Nanobody variants against a stress-response A/B barrel domain protein, worked through one at a time

The target is the stress-response A/B barrel domain-containing protein from Pentapetalae, possibly a single domain of it: MGEFKHLAVVKFKDGAAVDEILKGLQDLISQVDTVKSFEWGQDLESHEMVRQGFTHVFTVTFGTKDEFDAYVAHPKHVEFSTVFLAAIEKVVVLDFHSISVKPTPAA
The starting nanobody, numbered sequentially along the chain: QVQLQESGGGLVEAGGSLRLSCLGSGLTEPFKVMGWFRQAPGKEREFVASILSNGKTKNYADSVKGRFTISRDNAKNTVYLQMSSLKPEDTAVYYCAGLLESLRWVWGQGTQVTVSS
The structures here are predicted, and the binding outcomes are judged from the interfaces in those models, so nothing was measured.

1. The first variant changed N to D at position 54, in the binder's CDR2. Its predicted binding affinity declined, so the starting design remained the incumbent, meaning the best design so far. N54 had made only a marginal contact with target residue D69. The replacement was not placed with confidence, so its contacts can't be read. A likely reason is charge: an acidic side chain was brought near an acidic target residue.

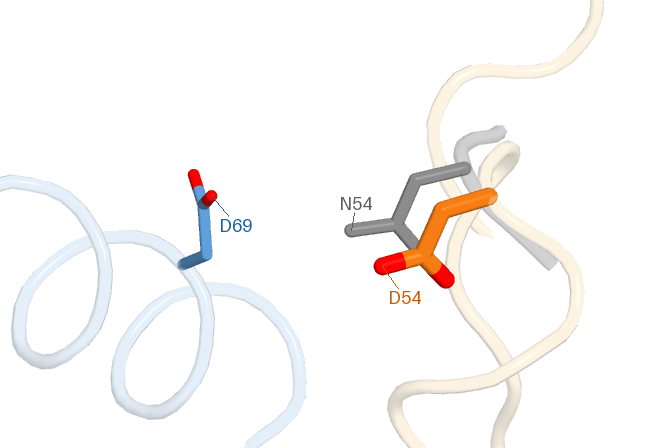
Close-up of N to D at position 54, with the old side chain in gray, the new one in orange and target residue D69 in blue. Here and below, any dashes link polar atoms that lie close in one sampled model; a bond that most other predictions lack is treated as absent in the text.

2. Two replacements came together here: T to E at position 28 in CDR1, and R to E at position 104 in CDR3. Swapping them in was predicted to leave an equally good binder of the target, and the incumbent stayed. Neither binder position had a steady target contact before or after, which probably explains why even a charge reversal at 104 made little difference.

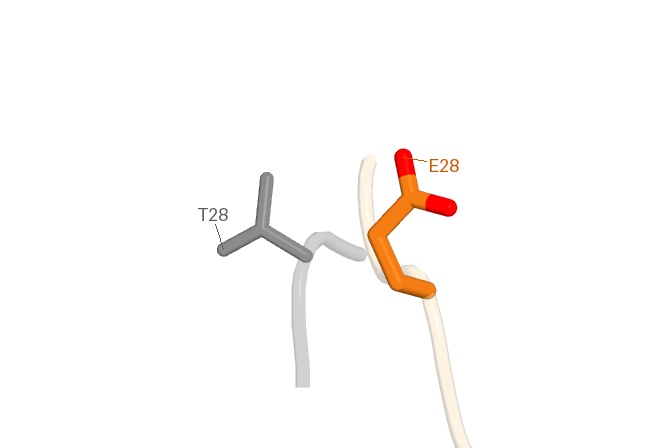
Close-up of T to E at position 28, where no target residue is close enough to be drawn.

3. This variant paired L to S at position 52 with T to Y at position 57, both in CDR2. The models gave reason to expect much stronger binding, and it became the new incumbent. S52 kept only a faint contact with target residue A73, where L52 had packed against D69, V72 and A73. Y57, however, hydrogen-bonded to the target's D66 and packed against D66, D69 and A70, where T57 had made only slight contacts. The binder's K56 also gained a salt bridge to D66, and its V33 now packed on A73. The larger, polar aromatic ring at 57 plausibly outweighed what was lost at 52, though the pair was not separated.

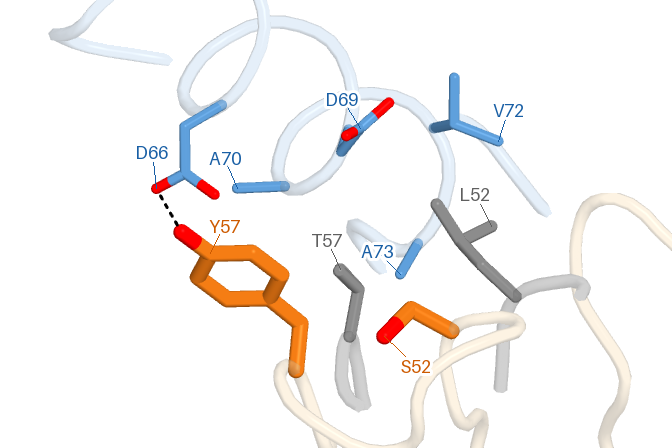
Close-up of T to Y at position 57 and L to S at position 52, with target residues D66, D69, A70, V72 and A73.

4. Next came N to L at position 59 in CDR2, with L to Y at position 99 in CDR3. With both made, the binder was predicted to grip the target far more loosely than the incumbent did, so neither was kept. N59's side chain had hydrogen-bonded to the backbone of target residue A73 and packed on P75, while L99 only grazed S81 and L85. The new pose was not confident. Leucine cannot replace the hydrogen bond, which may be part of the problem, but the Y at 99 could also have contributed.

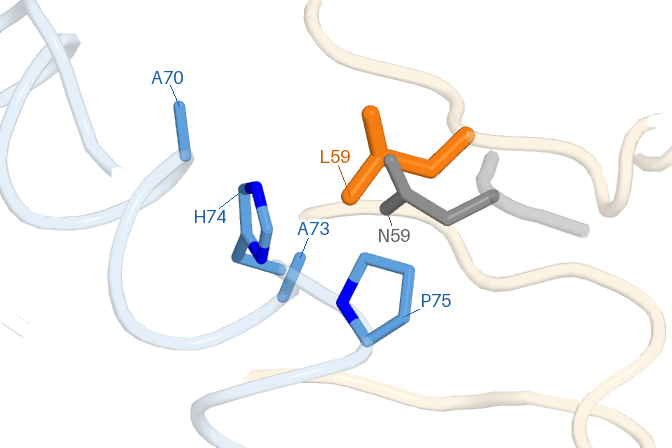
Close-up of N to L at position 59, with target residues A70, A73, H74 and P75.

5. The same N to L at position 59 was then combined with L to W at position 99. Predicted binding affinity declined sharply, and the incumbent stood. The starting contacts were those of the previous variant, and again no reliable pose emerged. Losing N59's hydrogen bond remains a reasonable suspect, but both variants also put a bulky aromatic at 99, so the two positions still can't be told apart.

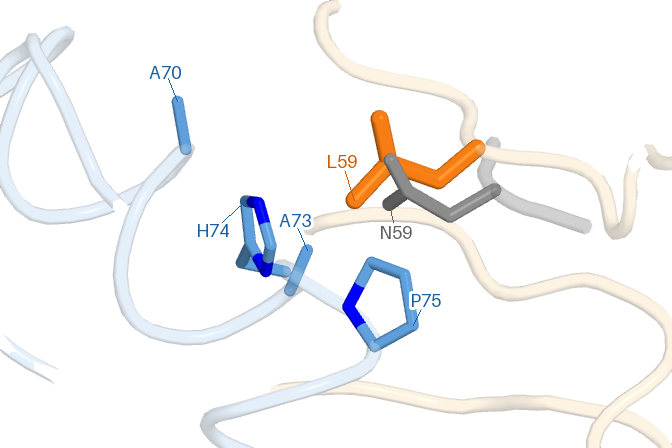
Close-up of N to L at position 59, here from the variant that also carries W99, with target residues A70, A73, H74 and P75.

6. A single replacement followed: L to Y at position 103 in CDR3. Swapping it in was predicted to leave a stronger binder of the target, and it became the new incumbent. L103 had packed on target residues L85 and V93; Y103 kept both and added H6. The binder's K32 lost its packing on V72, evidently a tolerable cost. The likely gain is the wider reach of an aromatic ring over this mostly nonpolar patch.

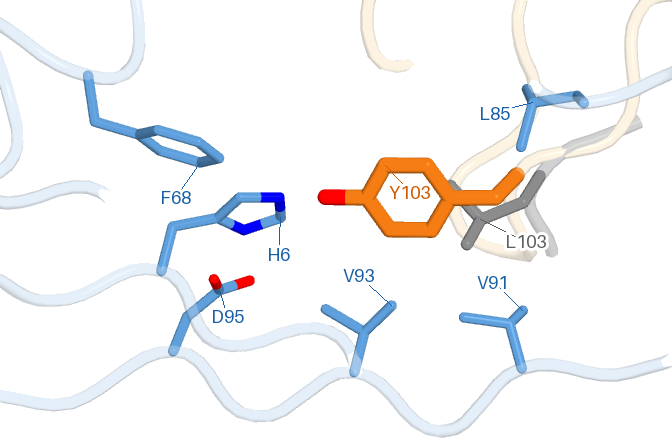
Close-up of L to Y at position 103, with target residues H6, F68, L85, V91, V93 and D95.

7. Two CDR3 positions changed at once: L to F at 99 and Y to R at 103. The models gave reason to expect far weaker binding, and the variant was dropped. Y103 had packed on the target's H6, L85 and V93, while L99 made slight contact with H77 and L85. Neither new side chain was confidently placed. A charged arginine is a poor match for nonpolar L85 and V93, which may account for much of this, although F99 was not tested separately.

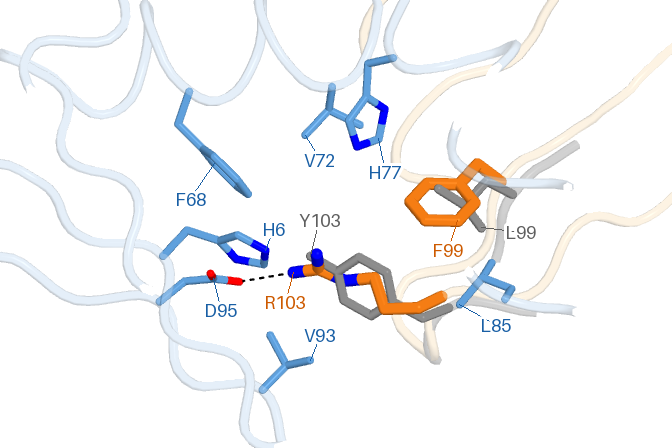
Close-up of Y to R at position 103 and L to F at position 99, with target residues H6, F68, V72, H77, L85, V93 and D95.

8. This one combined Y to I at position 57 with E to R at position 101 in CDR3. Once both were made, the binder was predicted to grip the target more loosely than the incumbent did, so the incumbent held. I57 still packed on target residues D69 and A70 but lost the packing and hydrogen bond to D66, and K56 lost its salt bridge there. Y103 gained a hydrogen bond to D95, which did not compensate. Position 101 touched nothing steadily in either version, so the loss of polar contact at D66 is the likelier cause.

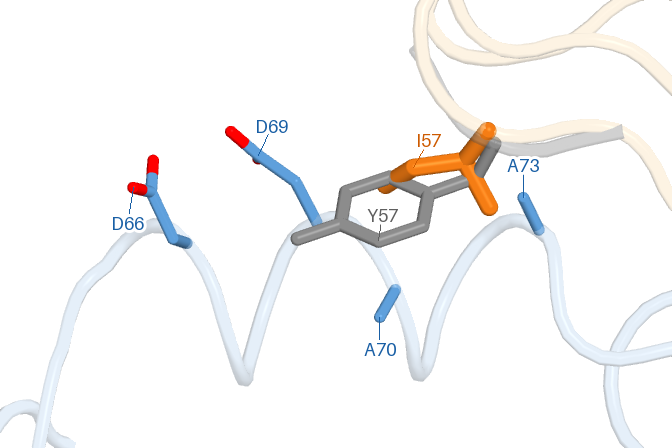
Close-up of Y to I at position 57, with target residues D66, D69, A70 and A73.

9. Here V became L at position 33 in CDR1, and K became N at position 56 in CDR2. Predicted binding affinity fell a long way, and the incumbent stayed. L33 still packed on the target's A73 and V78 but no longer on V72. N56 had no steady contact, whereas K56 had formed a salt bridge with D66. Y57 gained a hydrogen bond to D66's backbone. Removing the positive charge beside an acidic residue probably hurt, but L33 may share the blame.

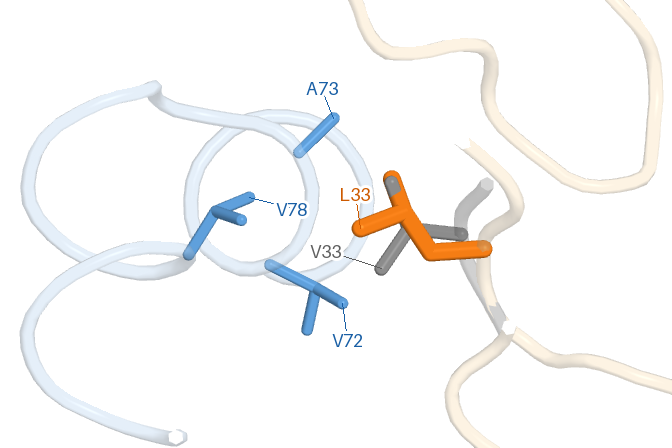
Close-up of V to L at position 33, with target residues V72, A73 and V78.

10. Two aromatic positions in CDR3 were altered: Y to F at 103 and W to Q at 105. Swapping them in was predicted to leave a much weaker binder of the target, and neither was carried forward. F103 kept its packing on target residues H6 and V93 but not on L85. Q105 hydrogen-bonded to T82 and packed on T82 and L85, while W105's packing on V78 and hydrogen bond to S81 disappeared. The smaller, nonaromatic side chain at 105 is a plausible cause, unproven because 103 changed too.

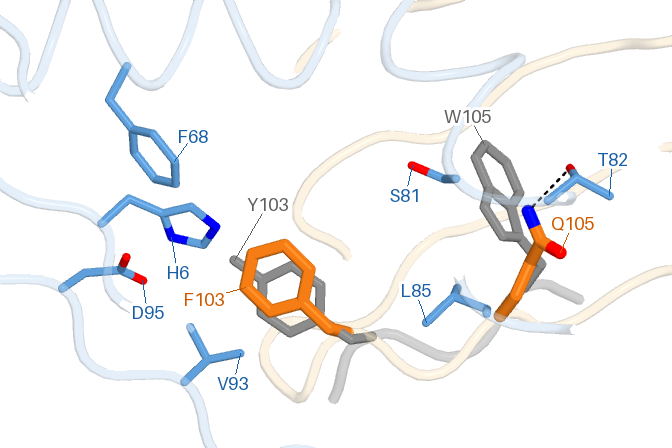
Close-up of Y to F at position 103 and W to Q at position 105, with target residues H6, F68, S81, T82, L85, V93 and D95.

11. V to G at position 33 was joined by Y to D at position 103. The models gave reason to expect far weaker binding, leaving the incumbent in place. V33 had packed on the target's V72, A73 and V78, and Y103 on H6, L85 and V93. Neither replacement had a trustworthy pose. Glycine has no side chain to fill the first patch, and aspartate brings charge to the second, so either could have done the damage.

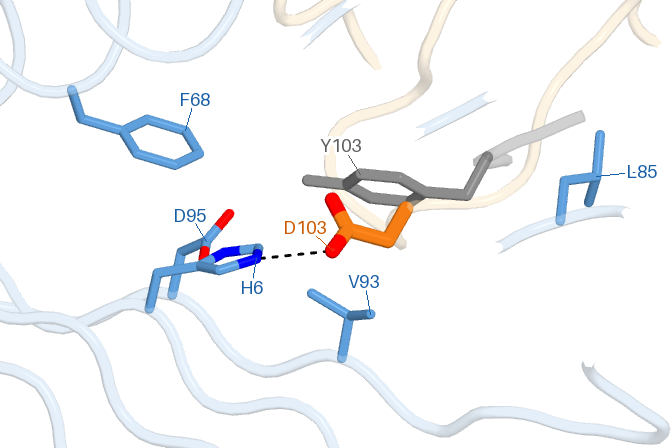
Close-up of Y to D at position 103, with target residues H6, F68, L85, V93 and D95.

12. Y to I at position 57 returned, this time with R to E at position 104. With both made, the binder was predicted to grip the target far more loosely than the incumbent did, and they were discarded. As before, I57 kept D69 and A70 but lost D66, and K56's salt bridge to D66 went too. Position 104 still had no steady target contact. The loss at D66 fits again, but the contacts don't explain why this pairing fared worse than the one with R101.

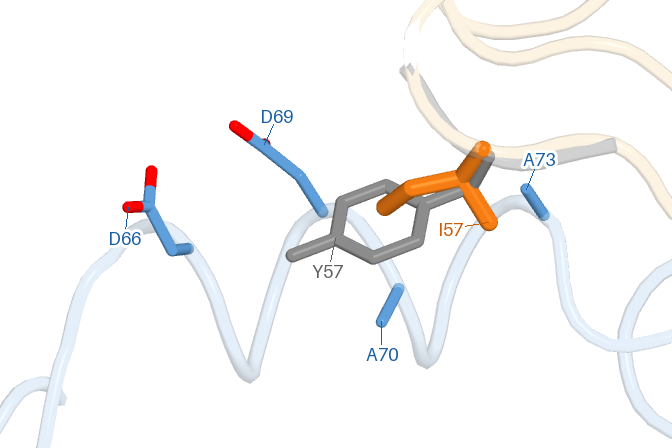
Close-up of Y to I at position 57, here from the variant that also carries E104, with target residues D66, D69, A70 and A73.

13. This variant made S to G at position 50 in CDR2 and Y to L at position 103. Predicted binding affinity dropped heavily, and the incumbent remained. S50's side chain had hydrogen-bonded to the backbone of target residue A73, something glycine cannot do. L103 restored the starting residue, giving up the ring that had packed on H6, L85 and V93. No confident pose was available to show how the two losses combined.

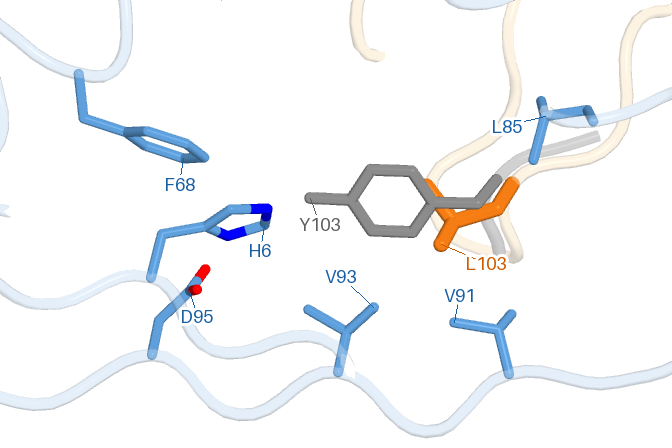
Close-up of Y to L at position 103, with target residues H6, F68, L85, V91, V93 and D95.

14. Both CDR2 positions from the third variant changed again: S to Y at 52 and Y to K at 57. Swapping them in was predicted to leave a much weaker binder of the target, so the incumbent was kept. S52 had only brushed A73, while Y57 had bonded to D66 and packed on D66, D69 and A70. The new side chains could not be placed reliably. Lysine's charge should suit the target's two aspartates, so the lost aromatic ring or the bulk of Y52 may matter more.

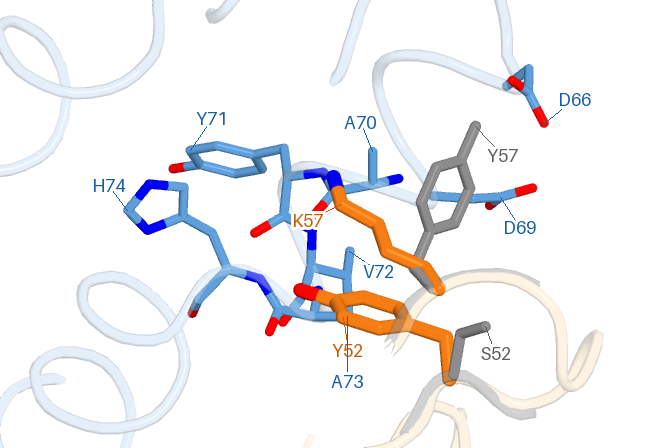
Close-up of Y to K at position 57 and S to Y at position 52, laid onto the earlier design's pose, with target residues D66, D69, A70, Y71, V72, A73 and H74.

15. A lone CDR1 replacement came next, M to T at position 34. There was reason to expect binding neither stronger nor weaker in the models, and the incumbent stayed. Neither M34 nor T34 had a steady contact with the target, which probably explains the flat result.

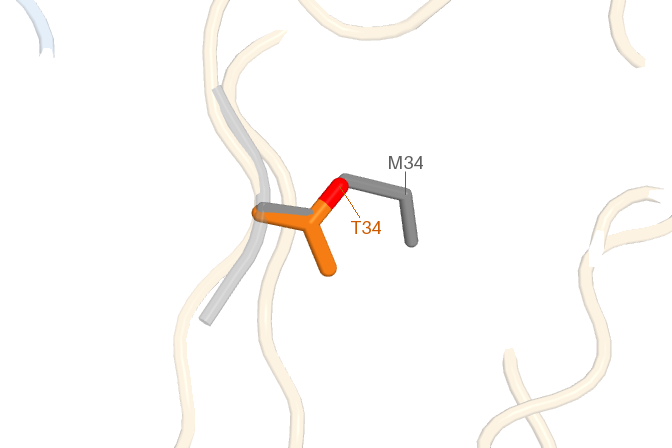
Close-up of M to T at position 34, where no target residue is close enough to be drawn.

16. S to W at position 53 in CDR2 was tried alone. Once it was made, the binder was predicted to grip the target about as tightly as the incumbent did, so nothing was carried forward. S53 had no steady contact; W53 formed a hydrogen bond to target residue D69. That extra bond brought no predicted benefit, and the contacts don't show why.

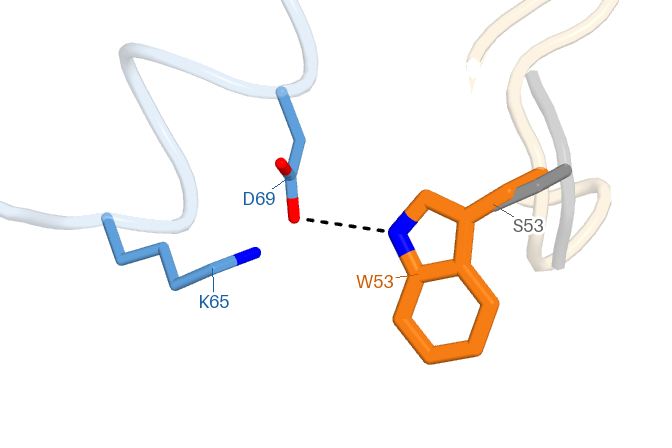
Close-up of S to W at position 53, with target residues K65 and D69.

17. Another single replacement put D in place of L at position 99. Predicted binding affinity declined greatly, and the incumbent stood. L99 had only grazed target residues H77 and L85, and D99 only grazed S81 and L85. W105 even gained packing on S81 and L85. The contacts alone don't account for so large a drop; a charged side chain near nonpolar L85 is one possible reason.

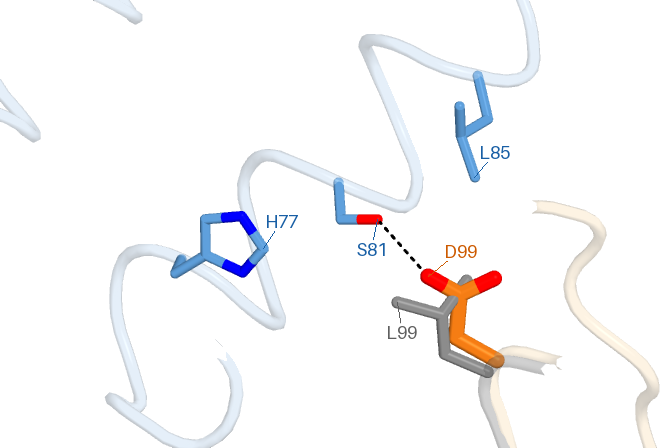
Close-up of L to D at position 99, with target residues H77, S81 and L85.

18. The last variant combined S to L at position 52 with N to G at position 59. Swapping them in was predicted to leave a stronger binder of the target, and it became the new incumbent. L52 packed on the target's D69, V72 and A73, where S52 had only brushed A73. G59 gave up N59's hydrogen bond and kept slight contact with A73 and P75. F37 gained packing on T82, and W105 on S81 and L85. The regained nonpolar surface at 52 probably helped, but G59's share is unknown.

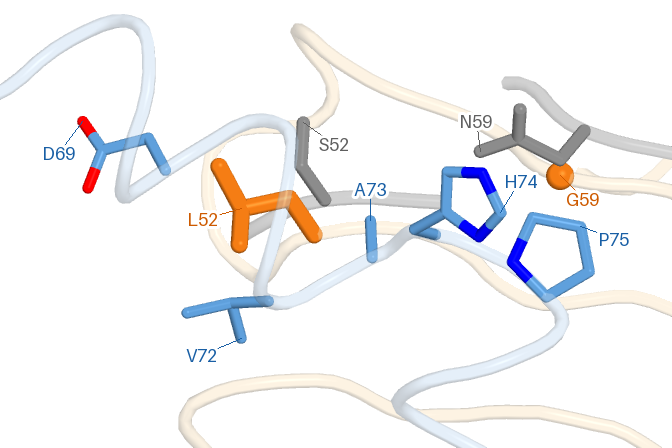
Close-up of N to G at position 59 and S to L at position 52, with target residues D69, V72, A73, H74 and P75.

That last variant was the overall best, predicted to bind far better than the start, from which it differs by Y57, G59 and Y103: QVQLQESGGGLVEAGGSLRLSCLGSGLTEPFKVMGWFRQAPGKEREFVASILSNGKYKGYADSVKGRFTISRDNAKNTVYLQMSSLKPEDTAVYYCAGLLESYRWVWGQGTQVTVSS

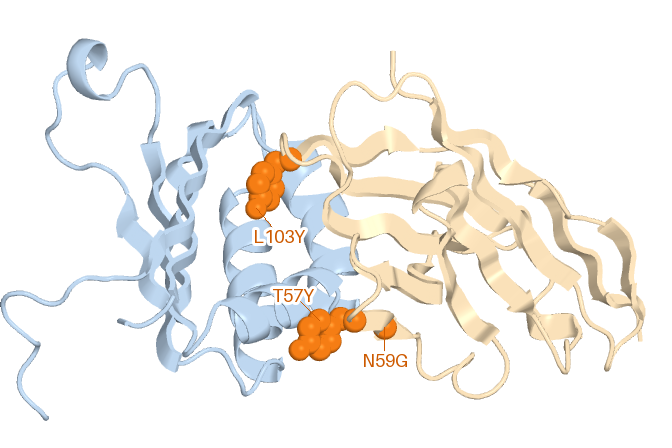
The whole final complex, with the target in pale blue, the binder in pale orange and the side chains that differ from the start as orange spheres.

What does this target want from a binder? The predictions favor an aromatic with polar capability at 57, tyrosine here, beside target residues D66, D69 and A70, with a lysine at 56 to pair with D66. Isoleucine and lysine at 57 both fared worse, though always alongside another change. At 103, tyrosine over H6, L85 and V93 has the clearest support, since it beat leucine on its own; variants with arginine, aspartate or phenylalanine there also fell, each with a second change.

The predictions also favor keeping W105 against V78, S81, T82 and L85, a small polar serine at 50 for A73's backbone, and valine at 33 near V72 and A73, although none of these was tested alone. Leucine at 52 suits D69, V72 and A73, but serine was workable when Y57 arrived with it. At 59, leucine appeared only in losing pairs, while glycine was accepted alongside L52, so asparagine's hydrogen bond does not look essential.

Avoid acidic side chains at 54, near D69, and at 99, near L85: each was predicted to weaken binding on its own. Positions 28, 34 and 104 offer little to gain by themselves, and an added hydrogen bond, as at 53, is no guarantee of tighter predicted binding.